# Substitutions in a nanobody against a rhodanese domain-containing protein

A tryptophan on a helix is the landmark of this site on the target, a rhodanese domain-containing protein from Chloroflexota. All structures and binding effects described here were computed with a model, not measured.

Target sequence: MRTIDHQELKQKMDHDESFRLVMALNEWQYQMKHIPGSLYFSTIQGALAELRKEDEIVVYCSDRTCIASTALGKVLENQGYTQLLHFAGGLAEWEQAGYPLEGRDAKA

Starting nanobody (VHH): EVQLVESGGGLVQPGRSLTLSCAASGFTVSTYDMGWYRQAPGKQRELVAAIRDGRTYYADSVKGRFTISRDNAKNSIYLQMNSLRPEDTALYYCAATERDGFLAYWGQGTQVTVSS

The two are predicted to dock like this:
């Protein structure tokens, strides 16, 4: 699974690339703060039902120490998803770069 | 082993109050994201309230009526439900997620029924 940084993710969003952005964190974190356009899933079955095998998928979590996005990426690879990208810097890198956020803590 | 045990559910009339309790074992509630979910018949499970440290979240449908709290000494969380309505009828679950995790540990649930 290839790793990308905030610049590549921002470029994908700015150029309206077709991809799925998946936050590998819990619903509380999603409601409080997430990258615009993020999906979250409370079960692996829910993720497999929503995500198509041909989708380009970016997974992320809170920061570089968070392993949940890597774990989700491995599950998806084992299920035949072949276009996976890991935004390893997560919410922390995105926020530090000053990019837009959504959620109750993301007041503009 | 992680266990979550809910209690305090029951049958109540509209406008009344209930307090749900969730006793945790196998981990310390202050180090997890703790939450209350509910599931009504034929509906998907929804997050009702959650707590991390001193910060709380409430679904819009319960904001102002429900209060989540944590008691670290009893390793427990609570849901105070005021001004109950028939649409609050559901099986209420306690859930715990490790920080930076997306899968939860679940209790067995406690039934809340709001009816005349």
């Amino acid at each position: 699974m290839r790793t990308i940084d905030h610049q590549e993710l921002k470029q994908k969003m700015d150029h309206d690339e077709s991809f799925r952005l998946v936050m590998a964190l819990n619903e509380w974190q999603y409601q409080m703060k997430h990258i615009p356009g993020s999906l979250y899933f409370s079960t692996i079955q829910g993720a497999l039902a929503e995500l198509r095998k041909e989708d380009e998928i970016v997974v992320y979590c809170s920061d570089r120490t968070c392993i949940a996005s890597t774990a989700l990426g491995k599950v998806l690879e084992n299920q035949g998803y072949t276009q996976l990208l890991h935004f390893a810097g997560g919410l922390a890198e995105w926020e530090q770069a000053g990019y837009p956020l959504e959620g109750r803590d993301a007041k503009a | 082993e992680v266990q979550l045990v809910e209690s305090g559910g029951g049958l109540v009339q509209p406008g009344r109050s209930l307090t749900l309790s969730c006793a945790a074992s196998g981990f310390t509630v202050s180090t997890y994201d703790m939450g209350w979910y509910r599931q009504a018949p034929g509906k998907q499970r929804e997050l009702v309230a959650a707590i991390r440290d001193g910060r709380t979240y409430y679904a819009d449908s319960v904001k102002g009526r429900f209060t989540i709290s944590r008691d670290n000494a009893k390793n427990s969380i609570y849901l105070q439900m005021n001004s109950l309505r028939p649409e609050d009828t559901a099986l209420y679950y306690c859930a715990a997620t490790e920080r930076d995790g997306f899968l939860a540990y679940w209790g067995q649930g406690t039934q809340v029924t709001v009816s005349s």

Numbering is sequential along each chain and follows no antibody scheme. In the starting complex, the binder's CDR2 loop gathered around target W28, CDR1 reached target N26, and CDR3 lay across N26 and a largely nonpolar patch nearby. Each step was built on and compared with the parent, the best design up to that point.

## Step 1: I to V at 51, D to F at 100, G to F at 101

The binder received I to V at position 51, D to F at position 100 and G to F at position 101. I51 had grazed target W28, D100 had hydrogen-bonded to target S62 and touched C66, and G101 had shared a backbone hydrogen bond with target N26.

The variant scored below the parent and had no reliable pose. Two adjacent rings may have crowded CDR3.

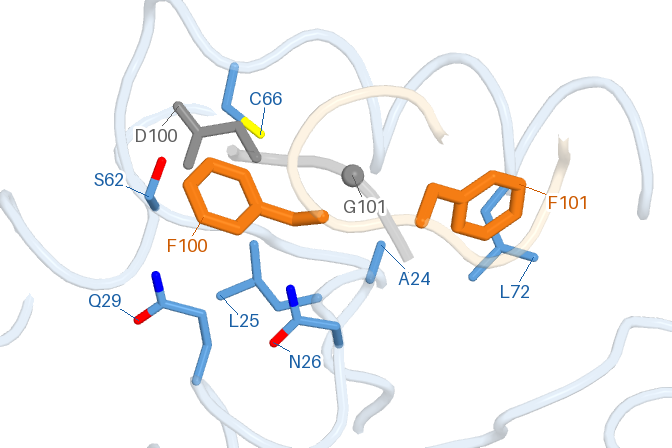
D to F at position 100 and G to F at position 101 (old side chains gray, new orange), with target residues including N26, S62 and C66 in blue. Each close-up shows one of several predicted models, with close polar atoms joined by dashes; a bond that most other predictions lack is treated as absent in the text.

## Step 2: I to F at 51, R to I at 55, D to T at 100

This step combined I to F at position 51, R to I at position 55 and D to T at position 100. R55, in CDR2, had rested on target W28 and formed a salt bridge with target D105.

The combination was predicted to impair binding, and its placement was uncertain. Losing the charge pair is one plausible cause.

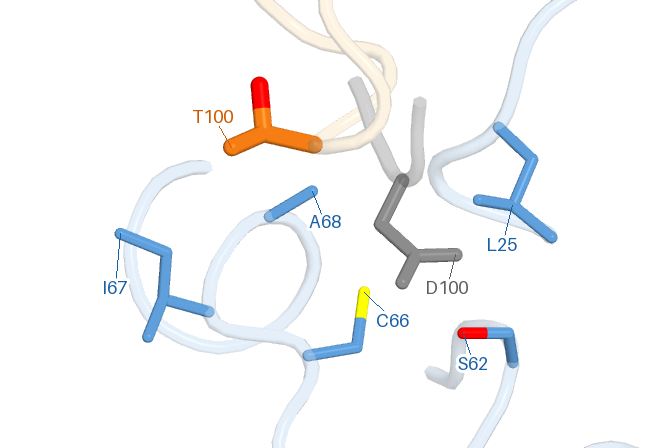
D to T at position 100, overlaid on the parent's pose near target S62 and C66.

## Step 3: R to Y at 52, F to L at 102

R to Y at position 52 accompanied F to L at position 102. R52 had lain against target W28, while F102 had covered target A24, L25, I44, A68 and L72.

The pair scored below the parent, without a dependable pose. Leucine may have been too short for the patch, or tyrosine too rigid beside the tryptophan.

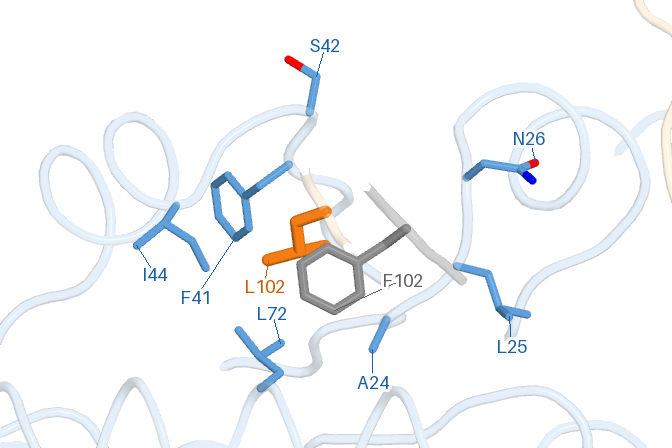
F to L at position 102, with target A24, L25, I44 and L72.

## Step 4: T to Y at 97, D to I at 100

CDR3 took T to Y at position 97 and D to I at position 100. T97 had touched target N26, and D100 target S62 and C66.

Predicted binding weakened, and no clear pose emerged. Tyrosine may have needed too much room, though its effect was not isolated.

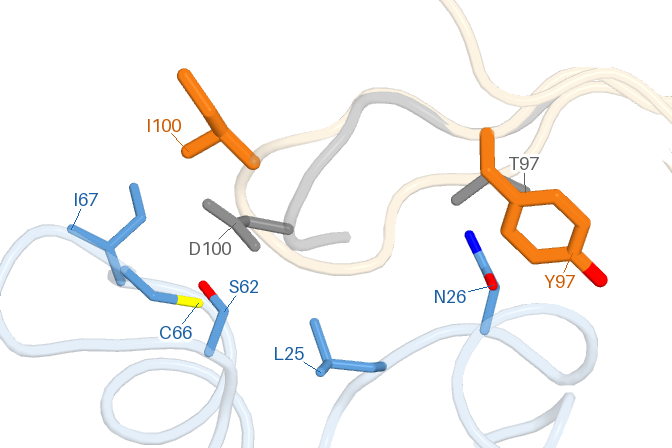
T to Y at position 97 and D to I at position 100, overlaid on the parent's pose near target N26 and C66.

## Step 5: G to D at 101

The only substitution was G to D at position 101, where the binder's backbone had bonded to that of target N26.

This variant scored above the parent and replaced it. D101 kept the same bond, so the contacts do not explain the gain. Replacing flexible glycine may have steadied the loop.

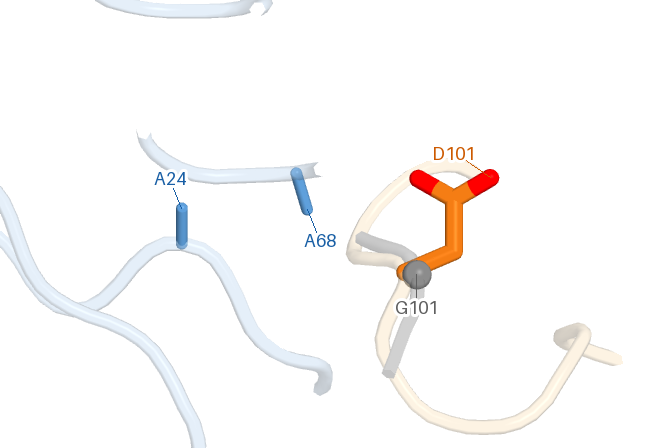
G to D at position 101, with target A24 and A68.

## Step 6: D to E at 100, D to N at 101

D to E at position 100 lengthened the side chain contacting target S62 and C66. D to N at position 101 neutralized the residue bonded to target N26.

The variant scored about level with the parent, which was retained. Both hydrogen bonds survived, but E100 left target C66. Elsewhere, binder Y37 met target E27 and binder Y57 hydrogen-bonded to target Q31. A charge at position 101 appeared dispensable.

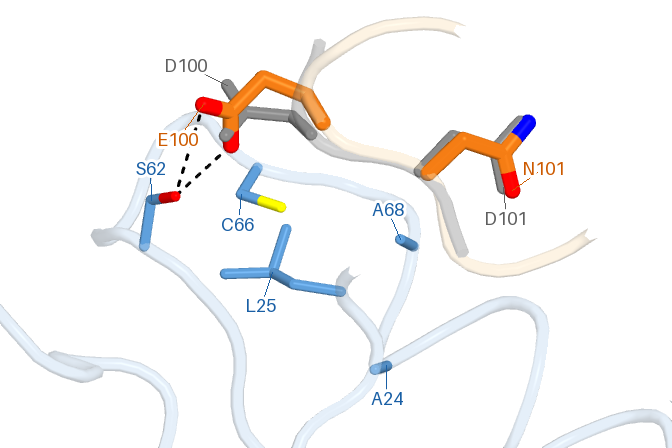
D to E at position 100 and D to N at position 101, with target S62, C66 and A68.

## Step 7: T to S at 97, D to S at 101, F to M at 102

CDR3 received T to S at position 97, D to S at position 101 and F to M at position 102. T97 and D101 had engaged target N26, and F102 had covered target A24, L25, I44 and L72.

Together they were predicted to improve binding and were carried forward. Both serines preserved the contacts with target N26, while M102 traded target I44 for F41. Binder D33 gained contact with target W28, binder Y37 with target E27, and binder E98 a backbone hydrogen bond to target N26, although binder L103 left target T43. Smaller or more flexible side chains may have let the loop settle.

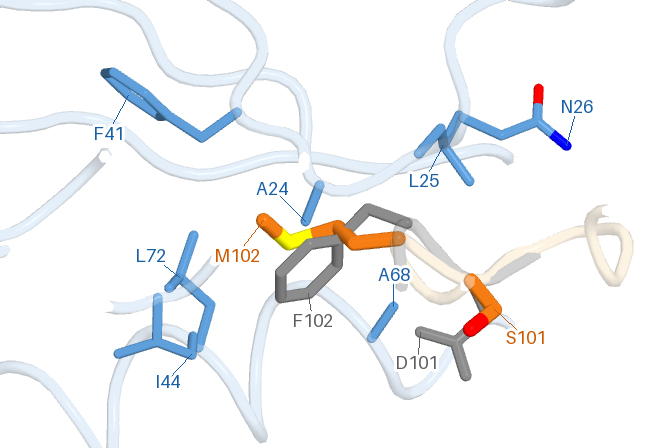
F to M at position 102 and D to S at position 101, with target L25, N26, F41 and L72.

## Step 8: Y to K at 32, D to M at 100

Y to K at position 32, in CDR1, joined D to M at position 100. Y32 had made no consistent target contact, whereas D100 had touched target L25 and C66 and hydrogen-bonded to S62.

Scoring above the parent, this design became the new one. K32 also lacked a lasting contact, and M100 kept only target C66. The hydrogen bond was apparently expendable. Methionine may suit the cysteine's nonpolar surface, but either substitution could be responsible.

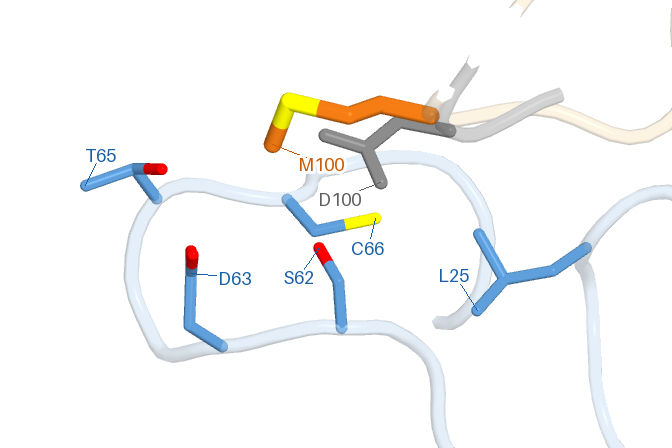
D to M at position 100, with target L25, S62 and C66.

## Step 9: A to E at 50

A to E at position 50 replaced a CDR2 methyl group that had sat against target W28.

The variant scored far below the parent and could not be placed reliably. A longer, charged side chain probably fitted poorly so close to the indole ring.

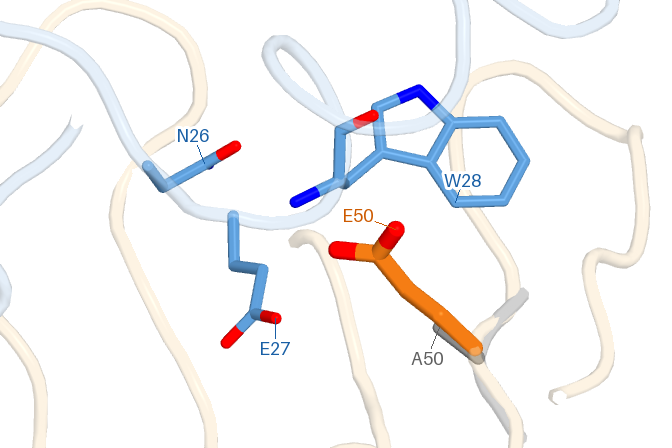
A to E at position 50, overlaid on the parent's pose near target E27 and W28.

## Step 10: Y to D at 57

Y to D at position 57 altered a CDR2 residue that had spanned target W28, Q31, M32 and R104.

It was predicted to impair binding severely, leaving no trustworthy pose. Aspartate likely could not replace the ring's broad packing surface.

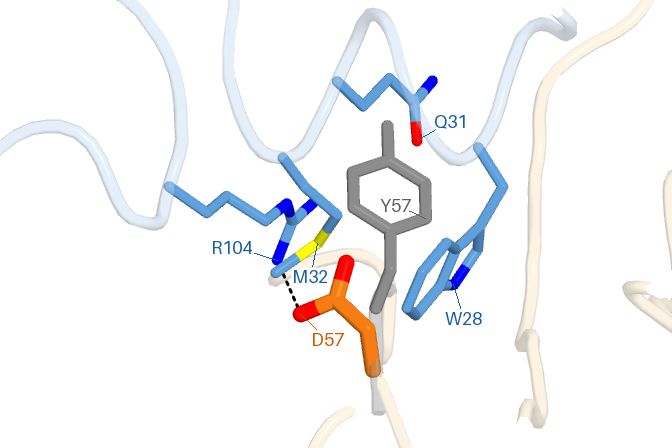
Y to D at position 57, with target W28, Q31, M32 and R104.

## Step 11: D to F at 33

CDR1 received D to F at position 33. The aspartate had hydrogen-bonded to target N26 and touched W28.

This design fell far below the parent, with its pose unresolved. Phenylalanine's side chain cannot form that bond, and its bulk may have added to the cost.

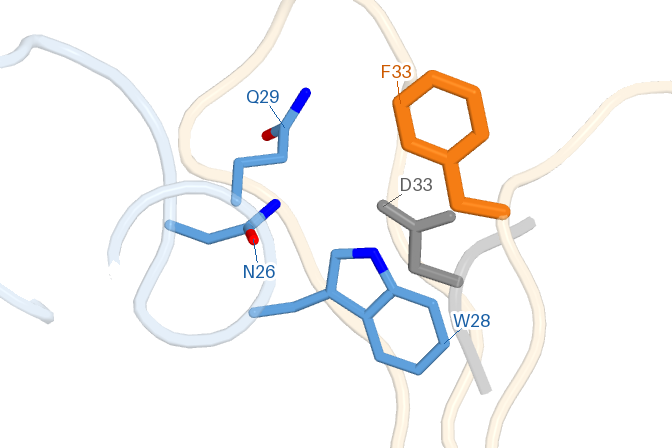
D to F at position 33, with target N26, W28 and Q29.

## Step 12: Y to W at 57, S to N at 101

Y to W at position 57 enlarged the ring lying on target W28, Q31, M32 and R104. S to N at position 101 changed the backbone partner of target N26.

The pair scored below the parent. W57 kept the same neighbors, but N101 lost the backbone bond. Target R104 lost its hydrogen bond with binder Y58 and salt bridge with binder D60, gaining a backbone bond with binder T56. Since asparagine was tolerated in step 6, the larger ring may have shifted the interface.

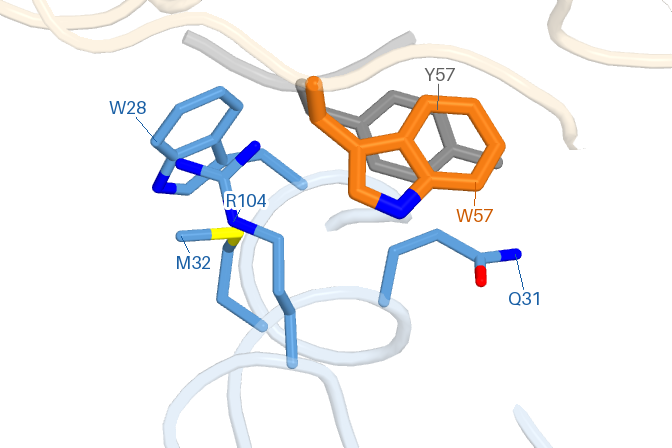
Y to W at position 57, with target W28, Q31, M32 and R104.

## Step 13: A to I at 50, R to K at 52, S to N at 101

A to I at position 50 and R to K at position 52 changed two contacts with target W28. S to N at position 101 again altered the residue bonded to target N26.

A large loss of binding was predicted, and the pose was uncertain. As with glutamate, isoleucine may have been too big for position 50.

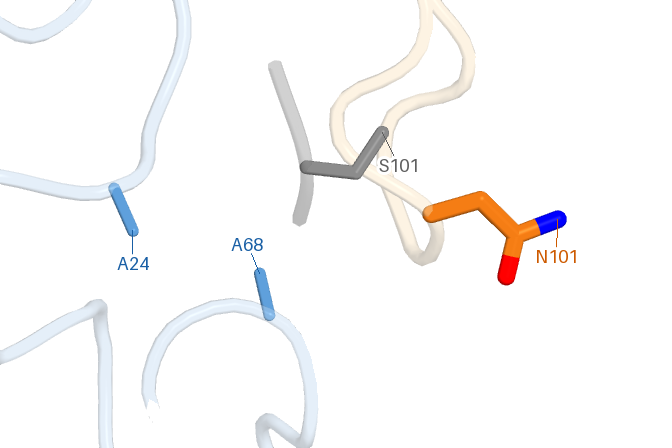
S to N at position 101, overlaid on the parent's pose near target A24 and A68.

## Step 14: T to D at 56, Y to F at 57

CDR2 took T to D at position 56 and Y to F at position 57. T56 had only brushed target W28 and M32, both of which Y57 had pressed against.

The result scored below the parent. F57 retained all of tyrosine's partners and D56 grazed target W28, so the contacts explain little. The missing hydroxyl or the added charge could have mattered.

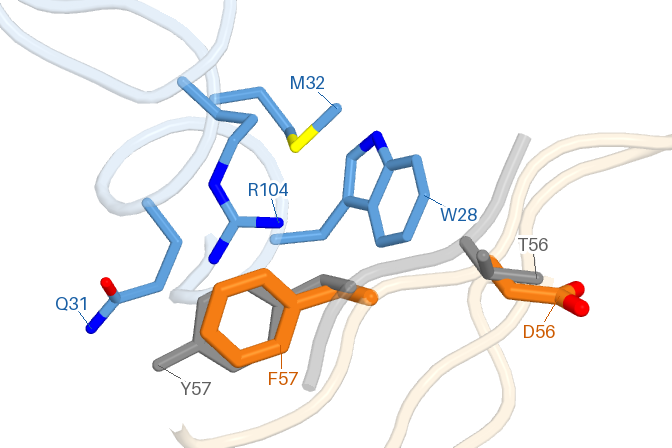
T to D at position 56 and Y to F at position 57, with target W28, Q31 and M32.

## Step 15: R to Y at 52, R to W at 55

R to Y at position 52 and R to W at position 55 replaced both arginines on target W28. R55 had also paired with target D105.

They were predicted to impair binding greatly, and no convincing pose was found. Aromatic rings cannot supply the salt bridge and may fit around the tryptophan less readily.

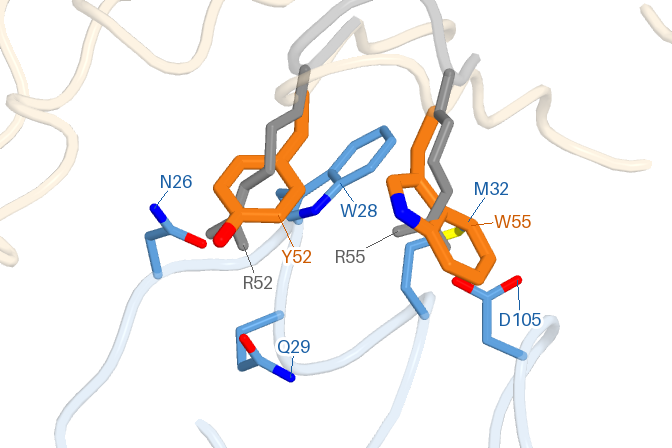
R to Y at position 52 and R to W at position 55, overlaid on the parent's pose near target W28 and D105.

## Step 16: A to N at 50, Y to E at 57

A to N at position 50 came with Y to E at position 57. Both original residues had leaned on target W28.

The variant scored far below the parent and lacked a reliable pose. Consistent with steps 9 and 10, crowding and loss of the ring may both have contributed.

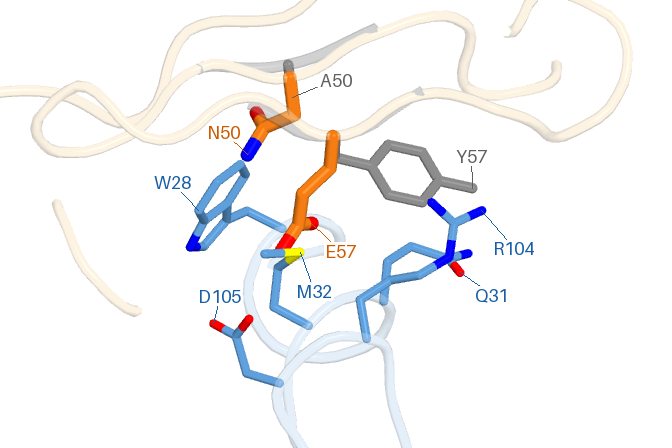
A to N at position 50 and Y to E at position 57, overlaid on the parent's pose near target W28 and R104.

## Step 17: R to L at 99, S to H at 101

CDR3 received R to L at position 99 and S to H at position 101. R99 had skimmed target L25 and N26, and S101 had bonded to the latter's backbone.

Predicted binding dropped sharply, with no dependable placement. Histidine, like phenylalanine earlier, may have been too bulky at position 101, though neither was tested alone.

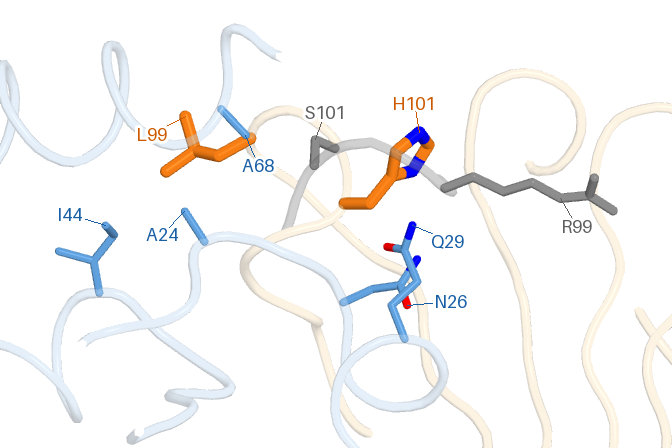
R to L at position 99 and S to H at position 101, with target A24, N26 and A68.

## Step 18: E to Y at 98

E to Y at position 98 changed a CDR3 residue that had made a backbone hydrogen bond to target N26.

It scored far below the parent and gave no clear pose. A backbone contact does not explain this, but tyrosine might have reshaped the loop.

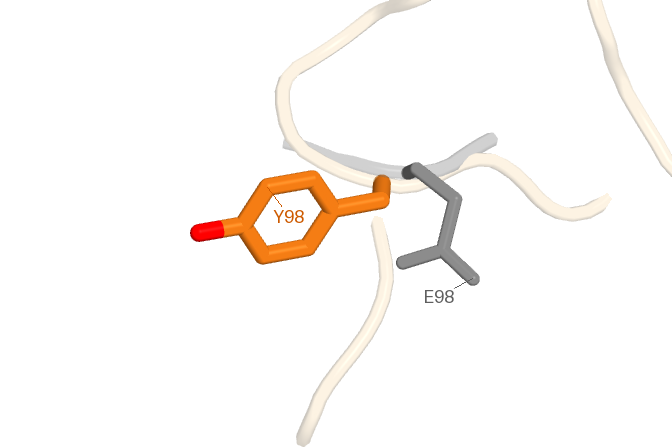
E to Y at position 98, overlaid on the parent's pose, with no target residue near enough to draw.

## Step 19: R to K at 55, E to A at 98

R to K at position 55 was paired with E to A at position 98. R55 had engaged target W28 and D105, and E98 target N26.

The pair was predicted to impair binding. Those contacts nevertheless persisted, K55 also reached target M32, and binder S97 switched from packing to hydrogen bonding with target N26. The contacts offer no clear cause, though E98 may have supported the loop's shape.

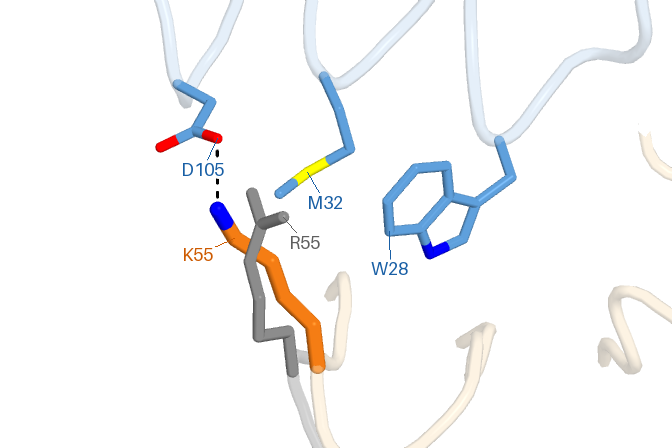
R to K at position 55, with target W28, M32 and D105.

## The best design

The design from step 8 was best overall and scored far above the start, with moderate confidence in its predicted interface. It carried Y to K at position 32, T to S at position 97, D to M at position 100, G to S at position 101 and F to M at position 102.

Final sequence: EVQLVESGGGLVQPGRSLTLSCAASGFTVSTKDMGWYRQAPGKQRELVAAIRDGRTYYADSVKGRFTISRDNAKNSIYLQMNSLRPEDTALYYCAASERMSMLAYWGQGTQVTVSS

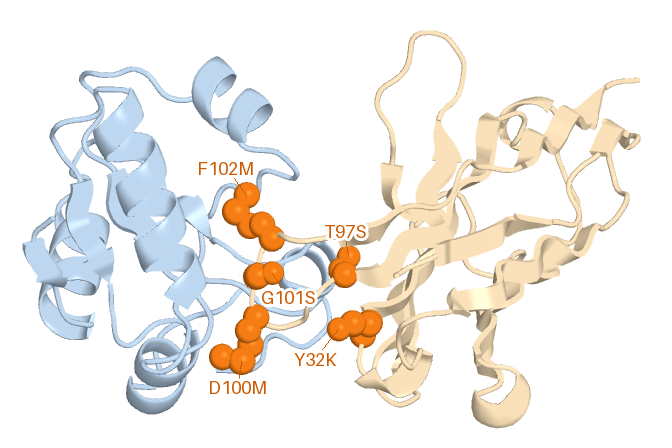
The final complex, with the target pale blue, the binder pale orange and side chains that differ from the start as orange spheres.

## What this target wants from a binder

Around target W28, the predictions favor a small residue at binder position 50, arginines at 52 and 55, and tyrosine at 57. Salt bridges from binder R55 to target D105 and from binder D60 to target R104 border this cluster.

At target N26, they favor aspartate at binder position 33 and backbone hydrogen bonds from CDR3, with glutamate at 98 and compact polar residues at 97 and 101. Flexible, nonpolar methionines appear to suit binder position 100, against target C66, and 102, against target A24, L25 and F41, although neither was tested alone.

The clearest predicted penalties came from glutamate at binder position 50, aspartate at 57, and aromatic rings at 33 or 98. Rings at 52 or 101 also look worth avoiding, though that evidence came only from combined substitutions.